# Tuning a nanobody against a RelE/StbE family toxin

A helical phenylalanine, with nanobody side chains gathered around it, marks this binding site. The target is a RelE/StbE family mRNA interferase toxin from a type II toxin-antitoxin system of Pseudobdellovibrionaceae. All structures and binding effects here are computed, not measured.

Target sequence: MWDVFEKKSAVKNIDKLPPSILEKYEFWKSVVQVSGTEGLKAFSGFKDHALKGEWKGFRSSYLNDAFRVIYQIERNEVRIFVIDVNHHDYRRK

Starting nanobody: QVQLVESGGGLVQAGGSLRLSCAASGNIDNIKMMGWYRQTPGSQRELVATIFGSNLNNAGNTNYVDSVKGRFTISGDNAKNTVYLQMSSLKPEDTAVYYCNLLKRIPGSPKNEDYWGQGTQVTVSS

Here is the predicted structure of the unmutated complex.
Amino acid sequence: MWDVFEKKSAVKNIDKLPPSILEKYEFWKSVVQVSGTEGLKAFSGFKDHALKGEWKGFRSSYLNDAFRVIYQIERNEVRIFVIDVNHHDYRRK
Amino acid sequence: QVQLVESGGGLVQAGGSLRLSCAASGNIDNIKMMGWYRQTPGSQRELVATIFGSNLNNAGNTNYVDSVKGRFTISGDNAKNTVYLQMSSLKPEDTAVYYCNLLKRIPGSPKNEDYWGQGTQVTVSS
Repeated sequence: MWDVFEKKSAVKNIDKLPPSILEKYEFWKSVVQVSGTEGLKAFSGFKDHALKGEWKGFRSSYLNDAFRVIYQIERNEVRIFVIDVNHHDYRRK
Repeated sequence: QVQLVESGGGLVQAGGSLRLSCAASGNIDNIKMMGWYRQTPGSQRELVATIFGSNLNNAGNTNYVDSVKGRFTISGDNAKNTVYLQMSSLKPEDTAVYYCNLLKRIPGSPKNEDYWGQGTQVTVSS
């Protein structure tokens, strides 16, 4: 089992998500909690991938065409740190 | 506080069908999601299908792992507090213990409570 932690600013944004996006985010968390980020590969719609440049060390998963989960894997502790859930500034941290 | 009881597993030939049931009882207010997971020995448990919200009759709020799309259907019945997994066109690769899961919202918290059933064996012979 993996632990998913959410940055305080991410929690506020998550609380404001449209219902359909929130449902997709909860689905994403359920996959990661049980199977880790490797489990995301079984769900091609997430298009999970590593980010580059200024965001090196972070990953992104699609919730739909507009919304992304931005996260990182902390220090092999099986810990997922959700940075944001939006479709705008990936550099925000 | 919440009990989940799975039924409907068994032995079936490839190409066959099974319907799993998961009946929830106890304090089942504030259900966020119910789902089916499966596990083979030596592997991690994987998510198979989910249905969102307190309205289990709404099939529009479902998600599936890629390998079962078009073959499996998750559905629910609010009156019975029961979730079903209709499995069709079964393959030997579907052989696993299937677990029911319920996520319950904790009032005033971003965290959820997780509940699991005991599991039901599905065996698909070639």

Numbering is sequential along each chain, rather than by an antibody scheme. The phenylalanine is target F27, contacted by binder L47, T50 and N63. Much of the starting interface comes from the nanobody's framework. Each candidate mutates the parent sequence, the best design so far, and its mutations carry forward only where stated.

## 1. F52I+N112L

Binder F52, in CDR2, rests against target E23 and E26, while N112 in CDR3 grazes E26. Computed binding goes down sharply, and no reliable pose emerges. Losing the aromatic ring may contribute, but the paired mutations cannot be separated.

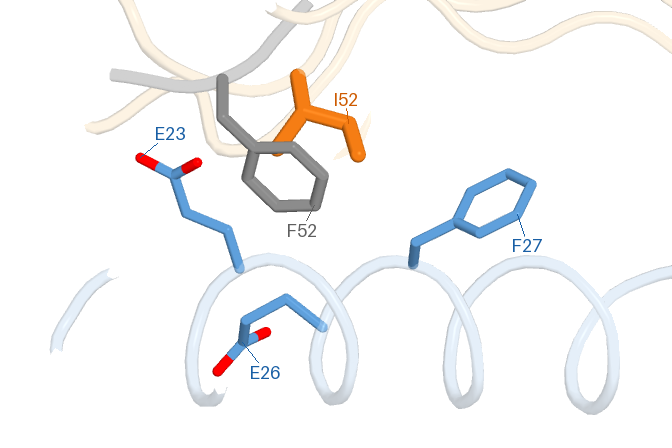
F52I near target E23, E26 and F27, with the old side chain gray, the new one orange and target residues blue. These views use one predicted model apiece and draw its polar contacts as dashes; the text follows the consensus of the predictions, so the two can differ.

## 2. M33P+P110L

Binder M33 in CDR1 brushes target S30, and P110 in CDR3 brushes target E6. The candidate is a far poorer predicted binder, with no dependable placement. The new proline might distort CDR1, though either mutation could be responsible.

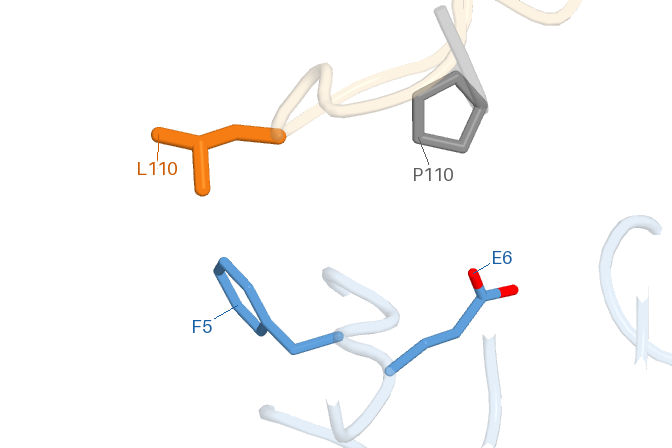
P110L, laid onto the parent's pose, near target F5 and E6.

## 3. F52N

Asparagine replaces the binder ring lying against target E23 and E26. This candidate is predicted to bind worse. Its pose is uncertain, but a small amide probably cannot supply the same packing surface.

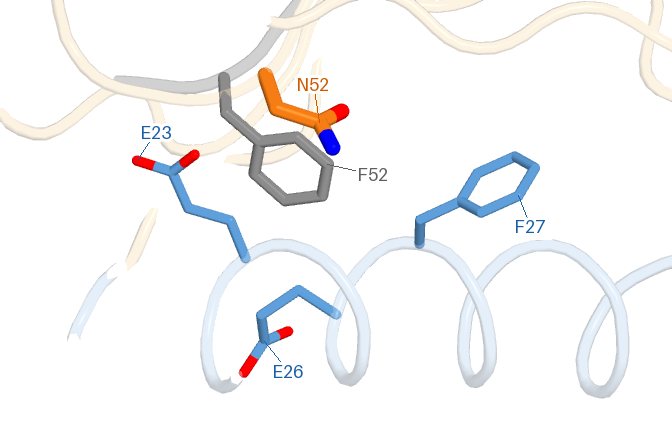
F52N beside target E23, E26 and F27.

## 4. M33I+T50I

Isoleucines replace binder M33, which skims target S30, and CDR2 residue T50, which leans on target F27. The pair underperforms in silico. No trustworthy pose is available to show which change matters.

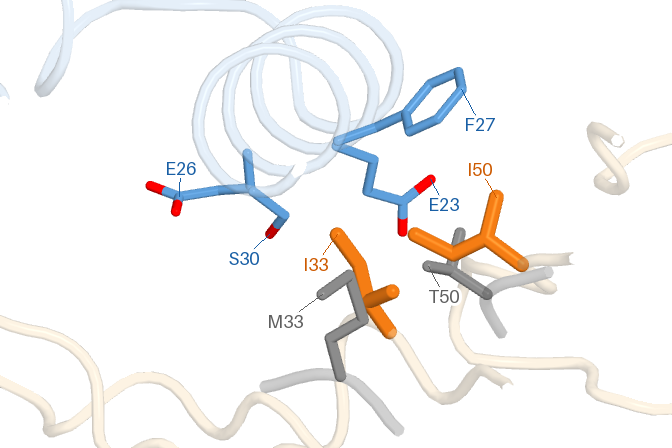
M33I+T50I with target E23, E26, F27 and S30.

## 5. P110F

Binder P110, in marginal contact with target E6, becomes phenylalanine. Computed binding stays about level. The ring reaches target V11 while binder L47 loses target V31, so gain and loss may cancel.

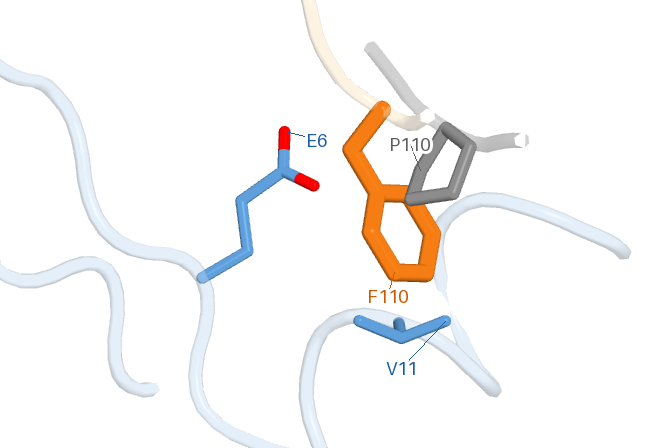
P110F with target E6 and V11.

## 6. K32S

Serine replaces binder K32, a CDR1 lysine without a steady target contact. By the model, the candidate is less likely to bind, and its placement is unresolved. The lysine's positive charge may complement nearby target E26 even without touching it.

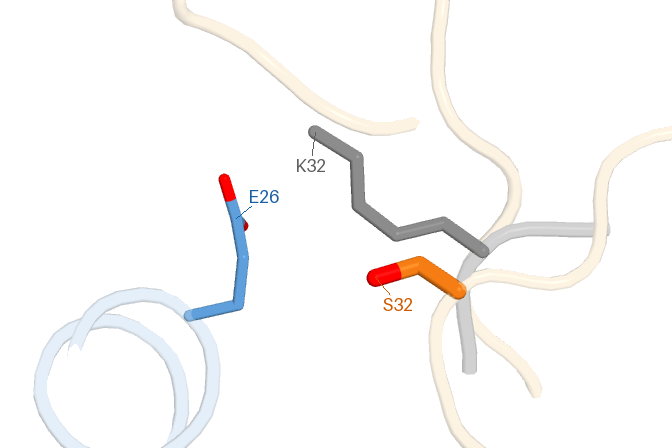
K32S near target E26.

## 7. M33T

Binder M33, just touching target S30, becomes the shorter, branched threonine. Computed binding drops steeply, with no convincing pose. So light a contact does not explain the loss; methionine may instead support the binder's own loops.

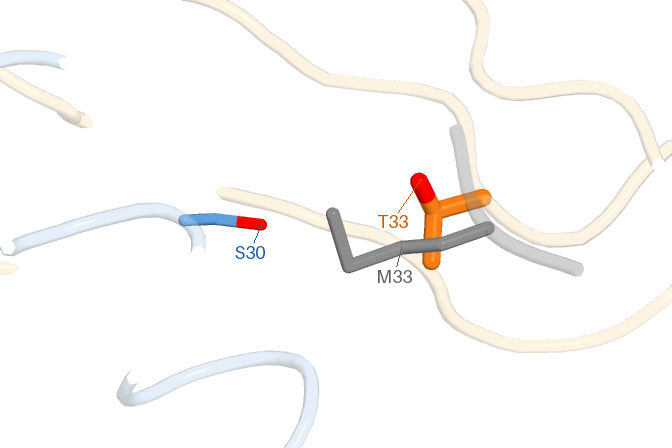
M33T beside target S30.

## 8. F52V

Valine takes the place of binder F52 against target E23 and E26. The result is a poorer predicted binder without a settled pose. Hydrophobicity alone appears insufficient here, suggesting that the ring's size or flatness matters.

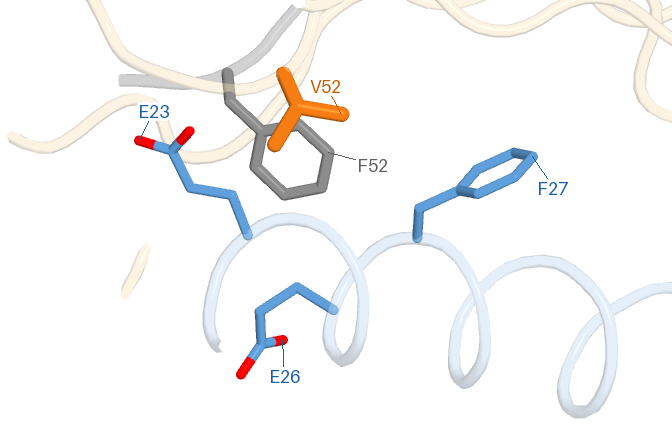
F52V with target E23, E26 and F27.

## 9. F52I+K111I

Isoleucine replaces both binder F52, which meets target E23 and E26, and CDR3 residue K111, which has no regular partner. The candidate is predicted to bind much worse and cannot be placed reliably. This fits a need for the ring, although K111I may add to the loss.

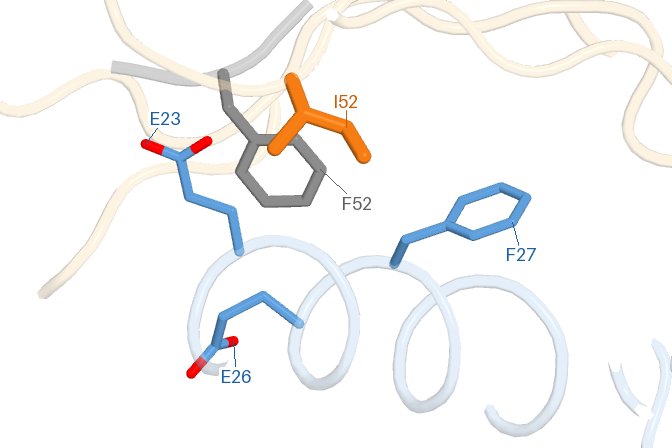
F52I alongside target E23, E26 and F27.

## 10. T50I

Binder T50, against target F27, now changes alone. Computed binding goes down. Isoleucine still meets F27, and binder P110 settles onto target E6, but binder L47 loses target S30 and V31. The added bulk may ease the framework away from the helix.

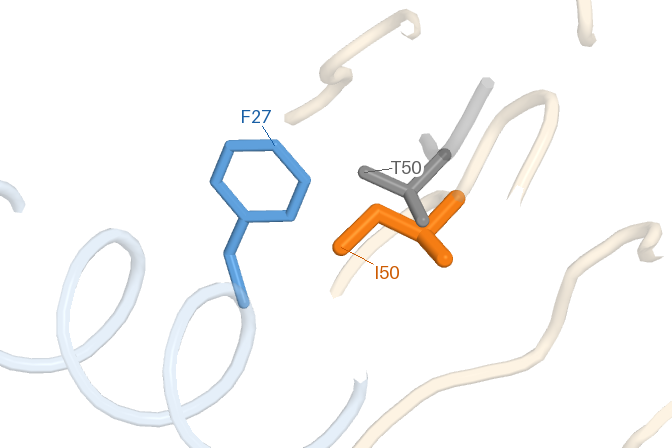
T50I next to target F27.

## 11. N55Y

Tyrosine replaces binder N55, a CDR2 residue with no persistent target contact. This candidate outperforms in silico and becomes the parent sequence. Y55 finds no steady partner either, and binder T50 loses target F27, so the contacts do not explain the gain.

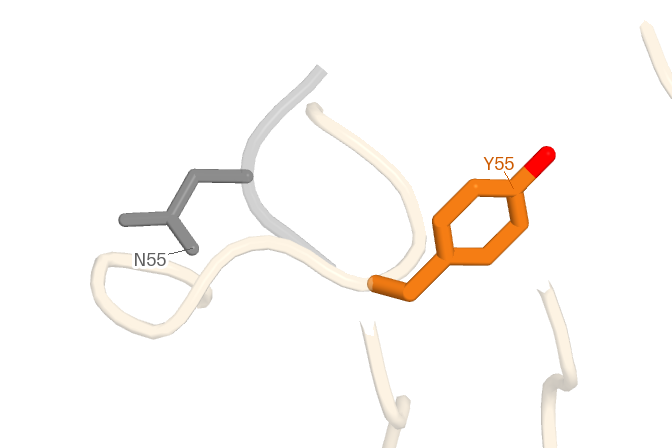
N55Y, with the old binder laid onto the new pose and no target residue close enough to draw.

## 12. L103F

Binder L103 in CDR3, which grazes target E26, grows to phenylalanine. The candidate is predicted to bind worse. The ring presses against E26, but binder N112 loses the hydrogen bond it makes to that glutamate in the current parent. Nonpolar packing is probably a poor substitute for a polar partner at a carboxylate.

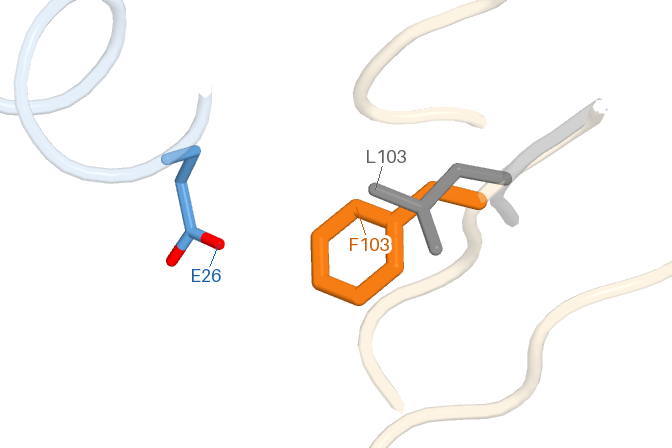
L103F beside target E26.

## 13. P110F

Phenylalanine again replaces binder P110, which has no steady target contact in the Y55 parent. Computed binding goes up, and the mutation carries forward. The ring now lies against target E6, I14, D15 and Y25, plausibly burying more surface. Since the same mutation is neutral in candidate 5, its value seems to depend on the surrounding sequence and where the loop lands.

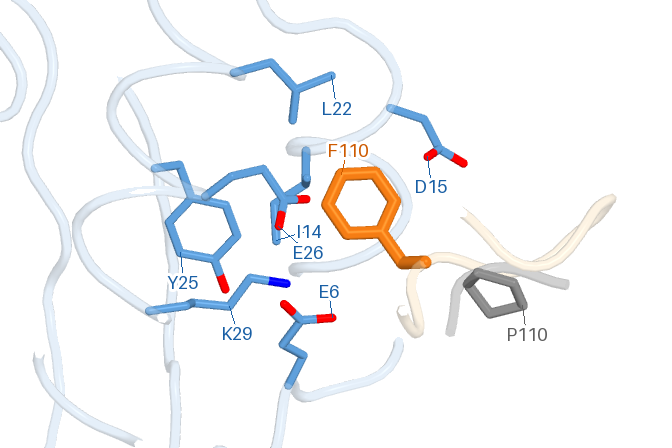
P110F among target E6, I14, D15, Y25 and their neighbors.

## 14. Y55R

Binder Y55, now brushing target E23, becomes arginine. By the model, this candidate is far less likely to bind. Despite its opposite charge, R55 makes no steady contact with E23 or any other target residue. Binder R45 gains packing against target V34, while binder F110 loses target I14, hinting that position 55 influences the pose indirectly.

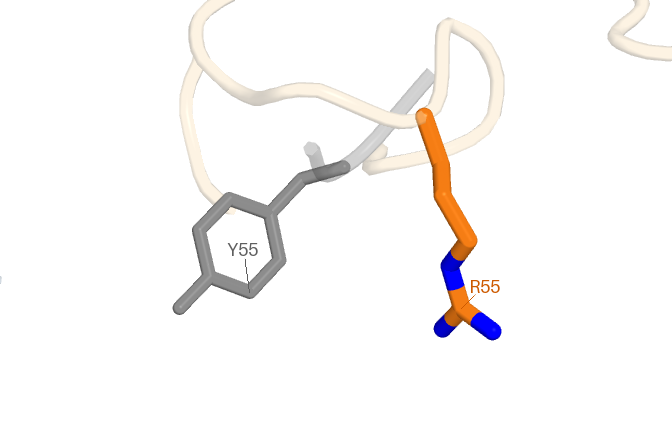
Y55R, with the old binder laid onto the new pose and no target residue within drawing distance.

## 15. M33R+F110I

Binder M33 lightly touches target E26, F27 and S30, and binder F110 sits against target E6, I14, D15 and Y25. Mutating both gives a far poorer predicted binder with no reliable pose. A crowded charge, the missing ring or both could be the cause.

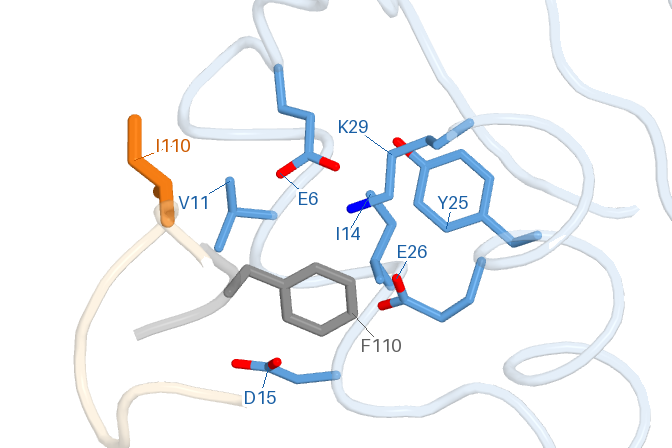
F110I, laid onto the parent's pose, near target residues including E6, I14, D15 and Y25.

## 16. N57D+N112R

Binder N57 in CDR2 has no stable target contact, while binder N112 hydrogen-bonds to target E26. The pair is predicted to bind better, and both mutations are kept. R112 forms a salt bridge with E26 and hydrogen bonds to target S30 and Q33. It also lies against target K29, despite their like charges. Binder D57 remains without a partner, so the new contacts belong to the arginine, but neither mutation is tested alone and the credit stays with the pair.

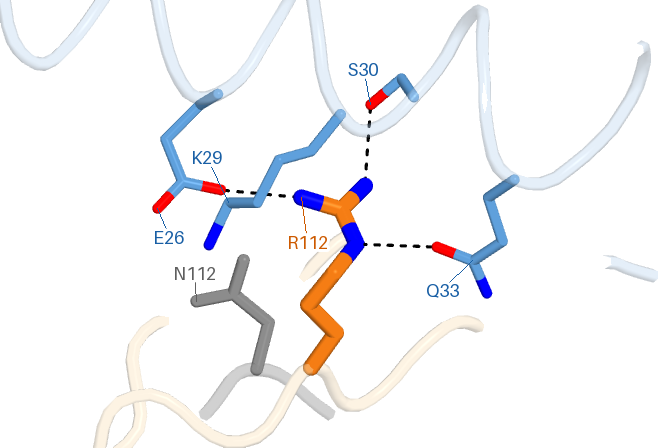
N112R with target E26, K29, S30 and Q33.

## The resulting design

The best design carries N55Y+N57D+P110F+N112R and is a far better predicted binder than the start.

Final sequence: QVQLVESGGGLVQAGGSLRLSCAASGNIDNIKMMGWYRQTPGSQRELVATIFGSYLDNAGNTNYVDSVKGRFTISGDNAKNTVYLQMSSLKPEDTAVYYCNLLKRIPGSFKREDYWGQGTQVTVSS

Its interface is modelled with moderate confidence. Binder K32 now forms a salt bridge with target E26, consistent with the cost of K32S. Binder F110 rests on target V11 rather than its earlier patch, so the ring's exact seat is uncertain.

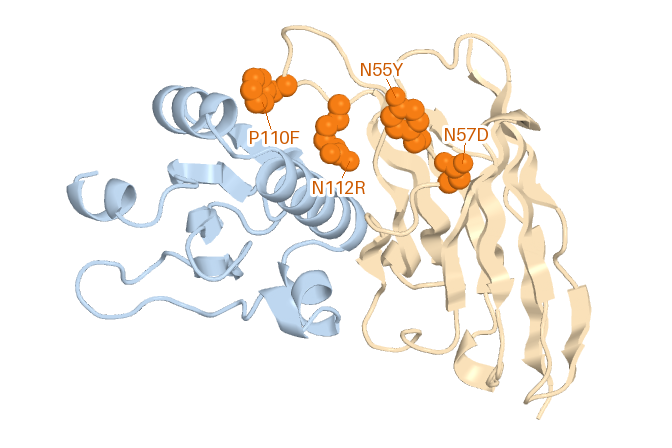
The final complex, with the target pale blue, the binder pale orange and side chains that differ from the start as orange spheres.

## What this target wants from a binder

The predictions favor a hydrophobic framework face, with binder L47 on target F27, S30, V31 and F43, binder V65 on target A42 and F43, and binder Y37 and W116 on target V34. Hydrogen bonds surround it, from binder N61, N63, D66 and the R45 backbone to target E23, K24, S44 and S35, respectively. No candidate mutates these positions, so their importance is inferred from contacts.

In the loops, the predictions favor phenylalanine at binder position 52 and positive side chains near target E26, supplied by K32 and by R112, which is tested only alongside D57. They also favor methionine at binder position 33, tyrosine at 55 and, with that tyrosine present, phenylalanine at 110.

The binder changes to avoid, by the model, are shrinking F52, removing the charge of K32, placing arginine at 55, and adding bulk at 50 or 103 that disturbs neighboring contacts. Faint contact is no license to mutate freely: every candidate that replaces binder M33 underperforms in silico.